# Reading the interface of a minibinder for a DUF306 protein

The binder covers a patch of β-strands and adjoining loops on a DUF306 domain-containing protein from Cellulomonas. It is a minibinder of 69 residues. All structures and outcomes here are predictions from models, and none has been checked by experiment.

Target sequence: MVDLAGTWRFTALEGAELEGAQRATPWLTFDGDGVVFGLAGVNRVRGTWRLDGETLTFGPVVSTLMAGPPDAMTREQQVLRLLGEPSRVSAPDGDTLQLSGVLEAQLVRDPRAGDEPT

Starting binder sequence: GVRRYRVPMSEGIAVVDVERHEDGTSLVIVVYPHDGRERTAAIHTNRDIPKDEDLLALVMILVRDFIAQ

Backbone model:
Amino acid sequence: MVDLAGTWRFTALEGAELEGAQRATPWLTFDGDGVVFGLAGVNRVRGTWRLDGETLTFGPVVSTLMAGPPDAMTREQQVLRLLGEPSRVSAPDGDTLQLSGVLEAQLVRDPRAGDEPT
Amino acid sequence: GVRRYRVPMSEGIAVVDVERHEDGTSLVIVVYPHDGRERTAAIHTNRDIPKDEDLLALVMILVRDFIAQ
Repeated sequence: MVDLAGTWRFTALEGAELEGAQRATPWLTFDGDGVVFGLAGVNRVRGTWRLDGETLTFGPVVSTLMAGPPDAMTREQQVLRLLGEPSRVSAPDGDTLQLSGVLEAQLVRDPRAGDEPT
Repeated sequence: GVRRYRVPMSEGIAVVDVERHEDGTSLVIVVYPHDGRERTAAIHTNRDIPKDEDLLALVMILVRDFIAQ
């Protein structure tokens, strides 16, 4: 029932709310072909995904290794941890996504998140 | 050690150094585009990809996005 396809912006990580559509706010696009890509904080990421029931798993993930501000690097490490482990998926409506696993994350659909250069 | 690959692209040639570690794989890629503007990217994987062919295929997609910026 959960449709992950599309672009999602992170709104919370580990219980800490992120401000709205700020620059360097993490985002992920889930492609219908099983590809995931996005911005973890400073660096772009790319890998694969699979949804089996309510369990979201990722294959190997590659990322660039640029340094950035400490708060962005902290968010990036959290996103990279999330991409390294399975999560349970909950979607209370069509525009909100909750992931529960190695950490807790909340995302909202944001088709424009991937459009802005930093 | 480090293994080096030359990877043809429609945009030019990438020289890829691959170094495998216990906690992942590090890559340094230098892209020599047809225009002559050299670009360098450092890349890390979070999980072993045992075949270099599969690793390079995934990495080169990310590199193309990087050099298009």

Each step alters the baseline, meaning the best design so far, and is compared with it. The starting binder is the first baseline.

## Step 1

What follows from p.Asn46Met, in the binder loop after strand 4?

Prediction: The modelled interaction gets much weaker, and the change is dropped. Binder Asn46 pairs backbone to backbone with target Val61, rests against it and also hydrogen-bonds to its backbone through the side chain. With methionine, the binder has no reliable placement. Losing the amide's hydrogen bonding is a likely cause.

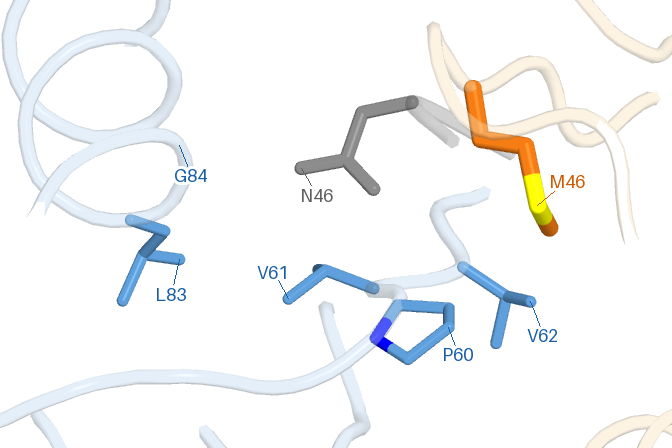
The change p.Asn46Met is laid onto the baseline pose, with the old side chain gray, the new one orange and target Pro60, Val61, Val62, Leu83 and Gly84 blue. In every panel, a dashed line is a polar contact in that particular model; the text goes by what most predictions agree on, which may be fewer bonds.

## Step 2

How does the binder fare with p.Thr45Tyr in strand 4 and p.Leu58Asp in helix 1?

Prediction: This pair makes the modelled interaction far weaker, so the baseline stays. Both original residues lie against target Val62, and binder Leu58 also meets target Arg46. The variant's position on the target is uncertain. A bulky ring or a charge beside nonpolar Val62 could be responsible, but the effects cannot be separated.

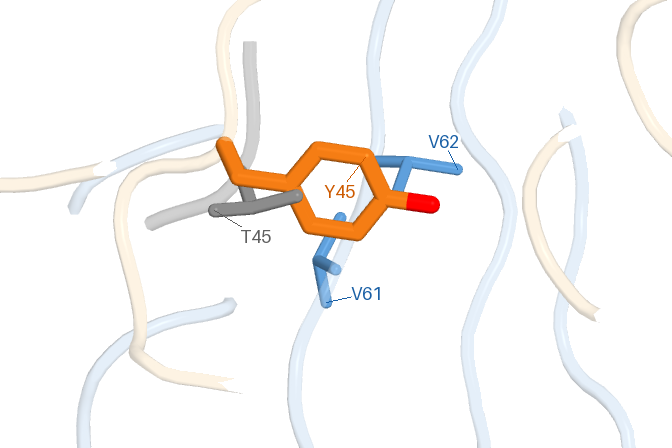
Target Val61 and Val62 appear with p.Thr45Tyr, overlaid on the baseline pose.

## Step 3

What happens when the loop change p.Arg47Met accompanies p.Val59Trp in helix 1?

Prediction: A much weaker modelled interaction results, and neither change is kept. Binder Arg47 hydrogen-bonds to the backbone of target Phe58 and lies along Gly59 and Pro60, while binder Val59 only grazes target Val62. No dependable arrangement emerges for the variant. Methionine lacks arginine's donor groups and tryptophan needs much more room than valine, so either may contribute.

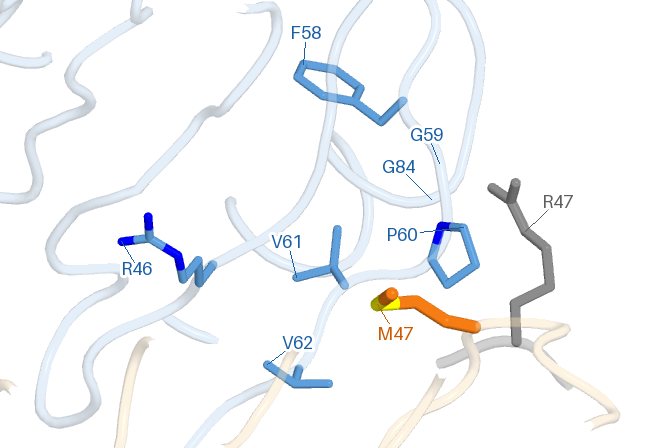
Set on the baseline pose, p.Arg47Met is shown with target residues including Phe58, Gly59 and Pro60.

## Step 4

What does p.Asp48Tyr do in the same binder loop?

Prediction: The modelled interaction weakens sharply, and aspartate stays. Binder Asp48 makes only glancing contact with target Pro60, yet the tyrosine variant cannot be placed with confidence. The contacts do not explain so large an effect, though aspartate may help shape the loop.

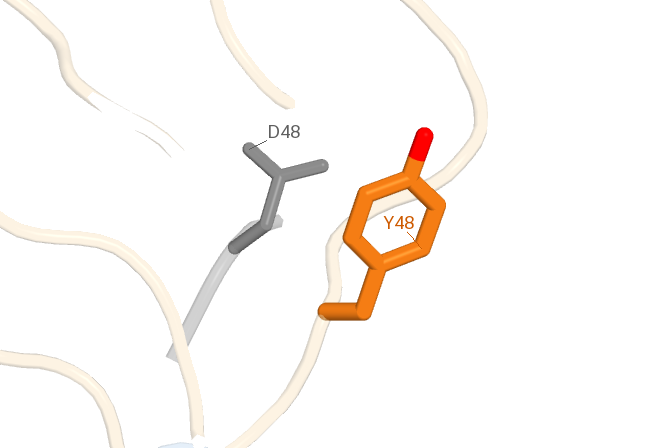
The change p.Asp48Tyr is shown with no target residue near enough to draw.

## Step 5

How does the loop change p.Asn46Leu compare with the baseline?

Prediction: Leucine leaves the modelled interaction much weaker and is set aside. It is close to asparagine in size, but its side chain cannot hydrogen-bond to the backbone of target Val61, and the variant finds no clear position. This suggests that filling the space is not enough.

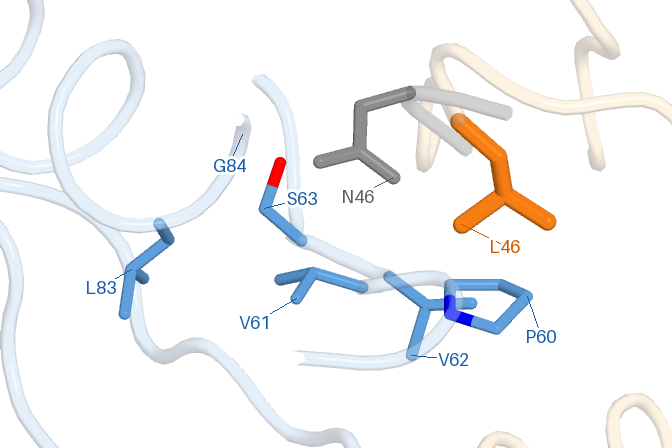
An overlay on the baseline pose shows p.Asn46Leu among target residues including Val61, Ser63 and Leu83.

## Step 6

What is the effect of p.Ile49Met, further along the binder loop?

Prediction: There is a large weakening of the modelled interaction, so isoleucine remains. Binder Ile49 sits against target Pro60, whereas the variant has no trustworthy placement. Both side chains are nonpolar, so branched isoleucine may fit the proline ring or support the loop better than flexible methionine.

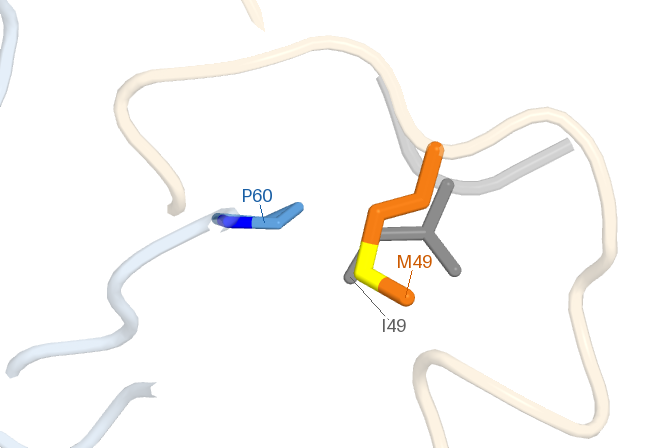
Target Pro60 is drawn beside p.Ile49Met.

## Step 7

What comes of p.Thr45Val in binder strand 4?

Prediction: The modelled interaction gets stronger, and the change enters the baseline. Binder residue 45 touches target Val62 both before and after. Valine keeps threonine's branched shape while replacing its hydroxyl with a methyl group, which probably suits this nonpolar neighbour better.

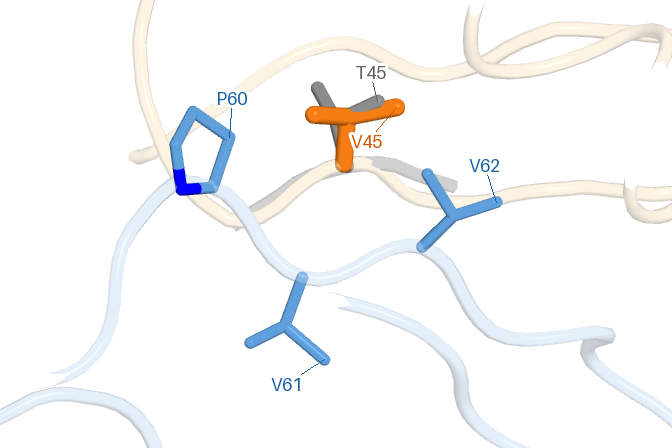
The change p.Thr45Val appears with target Pro60, Val61 and Val62.

## Step 8

How does the design respond to p.Ile43Asn, also in strand 4?

Prediction: Its modelled interaction becomes far weaker, and the change is discarded. In the baseline, binder Ile43 leans on target Thr64; with asparagine, the arrangement of the complex is uncertain. Isoleucine offers nonpolar surface and favors strand structure, and asparagine plausibly gives up both advantages.

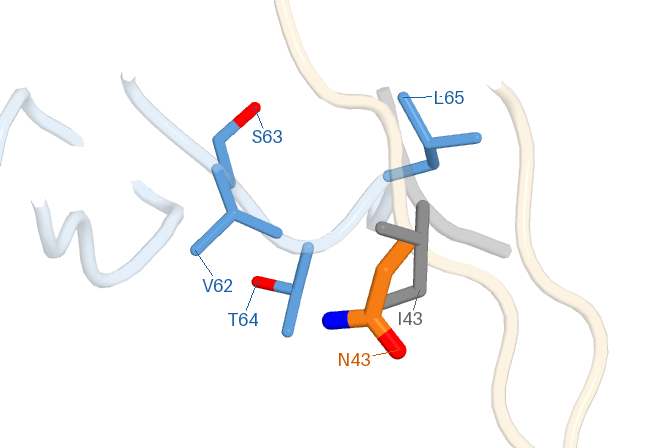
Target Val62, Ser63, Thr64 and Leu65 are shown around p.Ile43Asn.

## Step 9

Where does the loop change p.Asn46His leave the design?

Prediction: The modelled interaction is weaker, so asparagine stays. Histidine preserves the backbone pairing and contact with target Val61, reaches target Val62 and Leu80, and hydrogen-bonds to target Ser63. However, the side-chain bond to the Val61 backbone disappears.

Elsewhere, binder Asp65 gains a salt bridge with target Arg46, but binder Ala42 loses its backbone bond to target Leu65. Binder Ile43 and Leu58 also lose contact with target Thr64 and Val62, respectively. The ring seems to be accommodated at a cost to the wider fit.

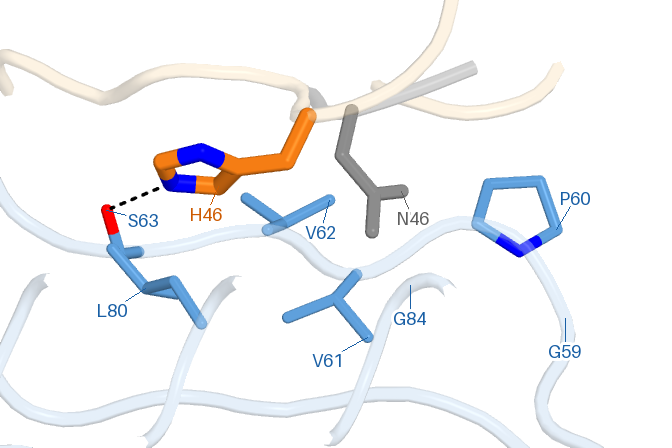
The change p.Asn46His is shown with target residues including Val61, Val62, Ser63 and Leu80.

## Step 10

What does p.Asn46Glu bring to that loop position?

Prediction: Glutamate greatly weakens the modelled interaction and is not retained. The variant has no convincing position on the target. Glutamate is longer than asparagine, negatively charged and without a side-chain donor, so it probably cannot reproduce the bond to the backbone of target Val61.

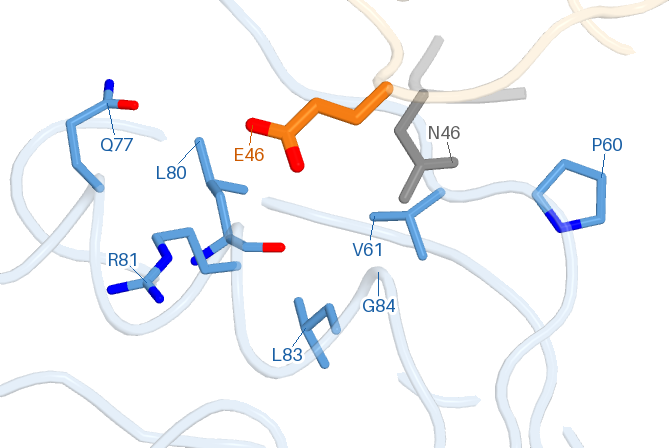
Laid onto the baseline pose, p.Asn46Glu appears with target residues including Val61, Leu80 and Arg81.

## Step 11

How does p.Ile61Ala in binder helix 1 turn out?

Prediction: A stronger modelled interaction makes this the new baseline. Alanine still touches target Arg46, as isoleucine does, and binder Leu58 and Leu62 now reach that arginine too. The smaller side chain may let it settle more closely against the helix.

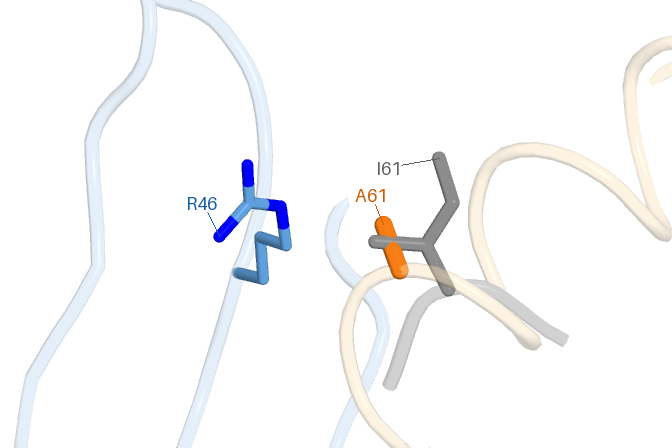
Target Arg46 is drawn with p.Ile61Ala.

## Step 12

What results from combining p.Asn46Asp and p.Arg47Phe in the binder loop?

Prediction: Together they make the modelled interaction much weaker, and both are dropped. In the baseline, binder Asn46 bonds to target Val61 and binder Arg47 rests on target Pro60. The variant cannot be positioned reliably. Aspartate's lack of an amide donor fits the other results at position 46, but phenylalanine may also be responsible.

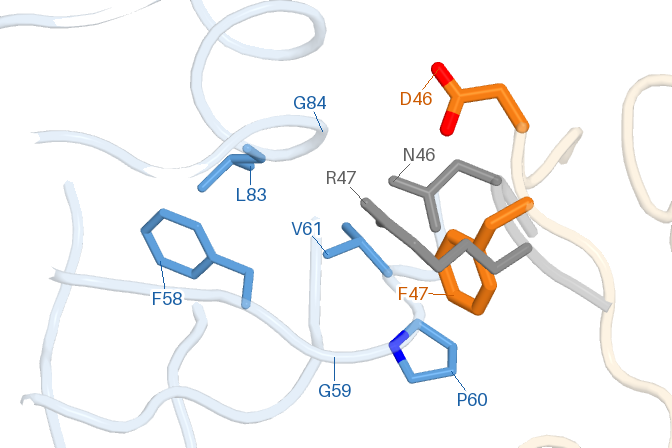
The changes p.Asn46Asp and p.Arg47Phe are overlaid on the baseline pose near target Phe58, Gly59, Pro60 and Val61.

## Step 13

What happens with p.Ala41Val in strand 4 alongside p.Val59Thr in helix 1?

Prediction: The modelled interaction strengthens, and both changes carry forward. Binder Ala41 has no consistent target contact, whereas valine reaches target Thr64. Binder residue 59 only brushes target Val62 in either form. Binder Ile43 also gains contact with target Val62 and Ser63, and binder Leu62 with target Thr64. Added packing along the strand is a plausible explanation, although neither change is tested alone.

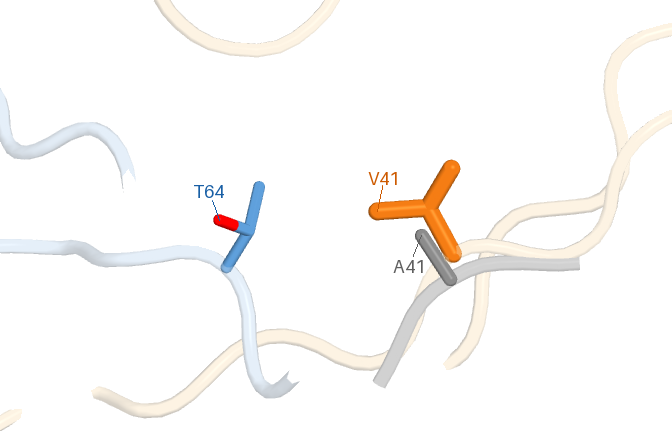
The change p.Ala41Val is shown next to target Thr64.

## Step 14

How do p.Leu62Tyr in helix 1 and p.Gln69Met at the binder's C-terminus affect the design?

Prediction: They weaken the modelled interaction, and the baseline stands. Binder Leu62 spans target Arg44, Val45, Arg46, Val62, Ser63 and Thr64, of which tyrosine retains only Arg46. Binder Gln69 touches and hydrogen-bonds to target Arg44, while methionine finds no lasting partner.

Binder Val41, Val45 and Leu58 also lose contact with target Thr64, Val62 and Arg46, respectively. An ill-fitting ring, the missing polar bond or both could account for the result.

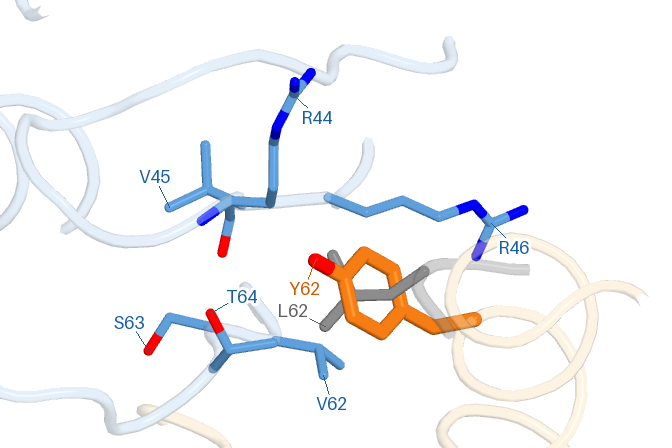
The change p.Leu62Tyr appears with target Arg44 to Arg46 and Val62 to Thr64.

## Step 15

What follows from p.Leu58Phe in binder helix 1?

Prediction: With phenylalanine the modelled interaction gets weaker, so leucine is kept. Both side chains meet target Gly47 and Val62, but the ring exchanges contact with target Arg46 for Thr48. Leucine's fit against the arginine may be worth more than the extra reach.

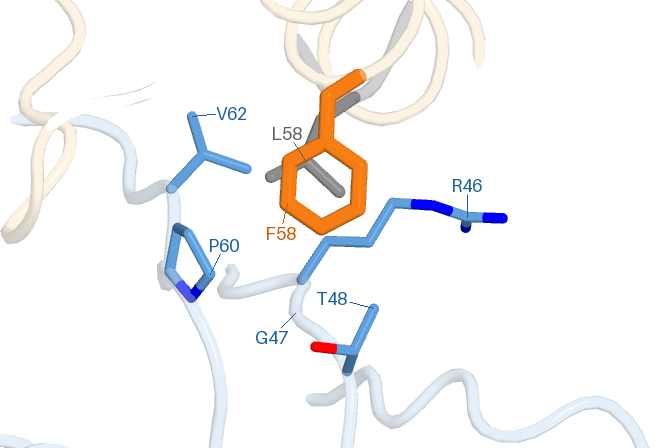
Target Arg46, Gly47, Thr48, Pro60 and Val62 are drawn around p.Leu58Phe.

## Step 16

What is the effect of p.Val2Arg in binder strand 1?

Prediction: The modelled interaction grows stronger, and arginine joins the baseline. Neither residue makes persistent contact with the target, and binder Ile43 even loses contact with target Ser63 and Thr64. The contacts do not explain the gain.

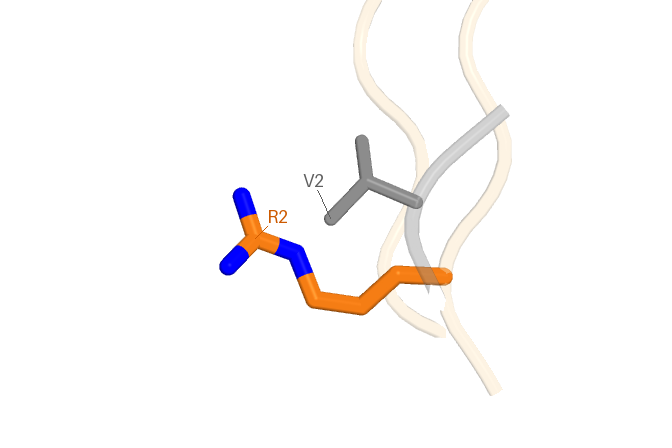
The change p.Val2Arg is shown without target residues, as none lies close enough.

## Step 17

How does p.His44Glu in binder strand 4 compare with the baseline?

Prediction: The modelled interaction is essentially unchanged, and histidine stays. Either residue pairs backbone to backbone with target Ser63 and lies against target Leu65. The tolerance probably arises because the hydrogen bonding uses the main chain and both side chains can reach the leucine.

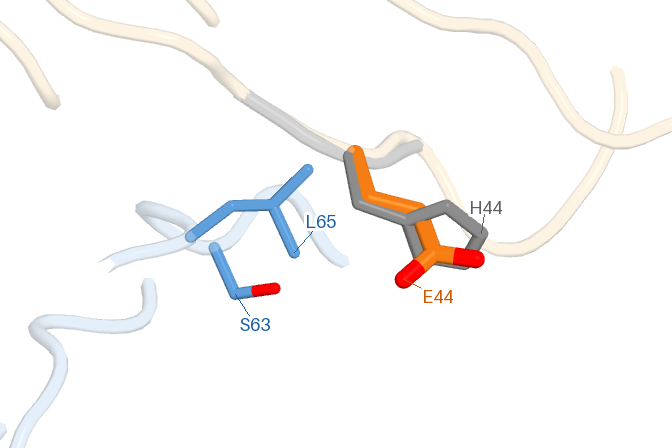
Target Ser63 and Leu65 appear with p.His44Glu.

## The resulting design

The best design in the series is the baseline set in step 16, carrying p.Val2Arg, p.Ala41Val, p.Thr45Val, p.Val59Thr and p.Ile61Ala. Its modelled interaction is much stronger than that of the starting binder, and its interface is predicted with confidence.

Final binder sequence: GRRRYRVPMSEGIAVVDVERHEDGTSLVIVVYPHDGRERTVAIHVNRDIPKDEDLLALTMALVRDFIAQ

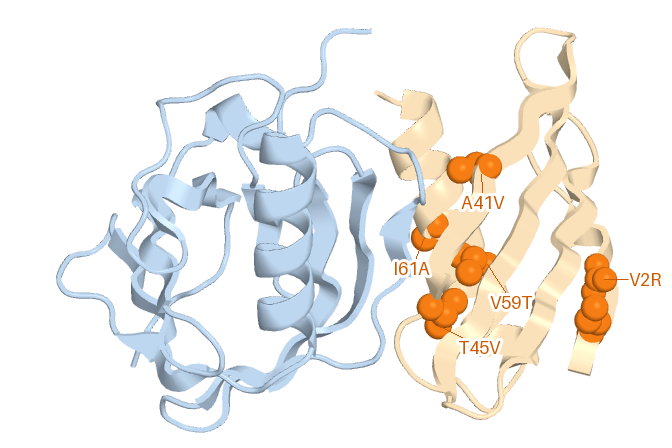
The whole final complex is shown with the target pale blue, the binder pale orange and the side chains that differ from the start as orange spheres.

## What this target wants from a binder

The predictions favor backbone pairing along the target, with binder Ala42, His44 and Asn46 bonded to target Leu65, Ser63 and Val61, respectively. Branched nonpolar side chains suit binder positions 43 and 45 beside target Val62, and possibly position 41 beside target Thr64. Position 44 accepts histidine or glutamate.

In the binder loop, the models prefer Asn46 to every replacement tried. They also favor keeping Asp48, and Ile49 against target Pro60. Binder Arg47 bonds to the backbone of target Phe58 and Gly59 in the final model, though its contribution is never isolated.

On the binder helix, the favored design has leucines at 58 and 62 bridging target Arg46 and Val62, with a small alanine at 61. Binder Asp65 forms a salt bridge with target Arg46, binder Phe66 covers target Thr64 and Met66, and the binder's terminal Gln69 hydrogen-bonds to target Arg44.

The predictions argue against replacing binder Asn46, or introducing asparagine at 43, tyrosine at 48, methionine at 49 or phenylalanine at 58. Tyrosine at 45 or 62, aspartate at 58 and tryptophan at 59 also look unfavorable, but that evidence comes only from paired changes.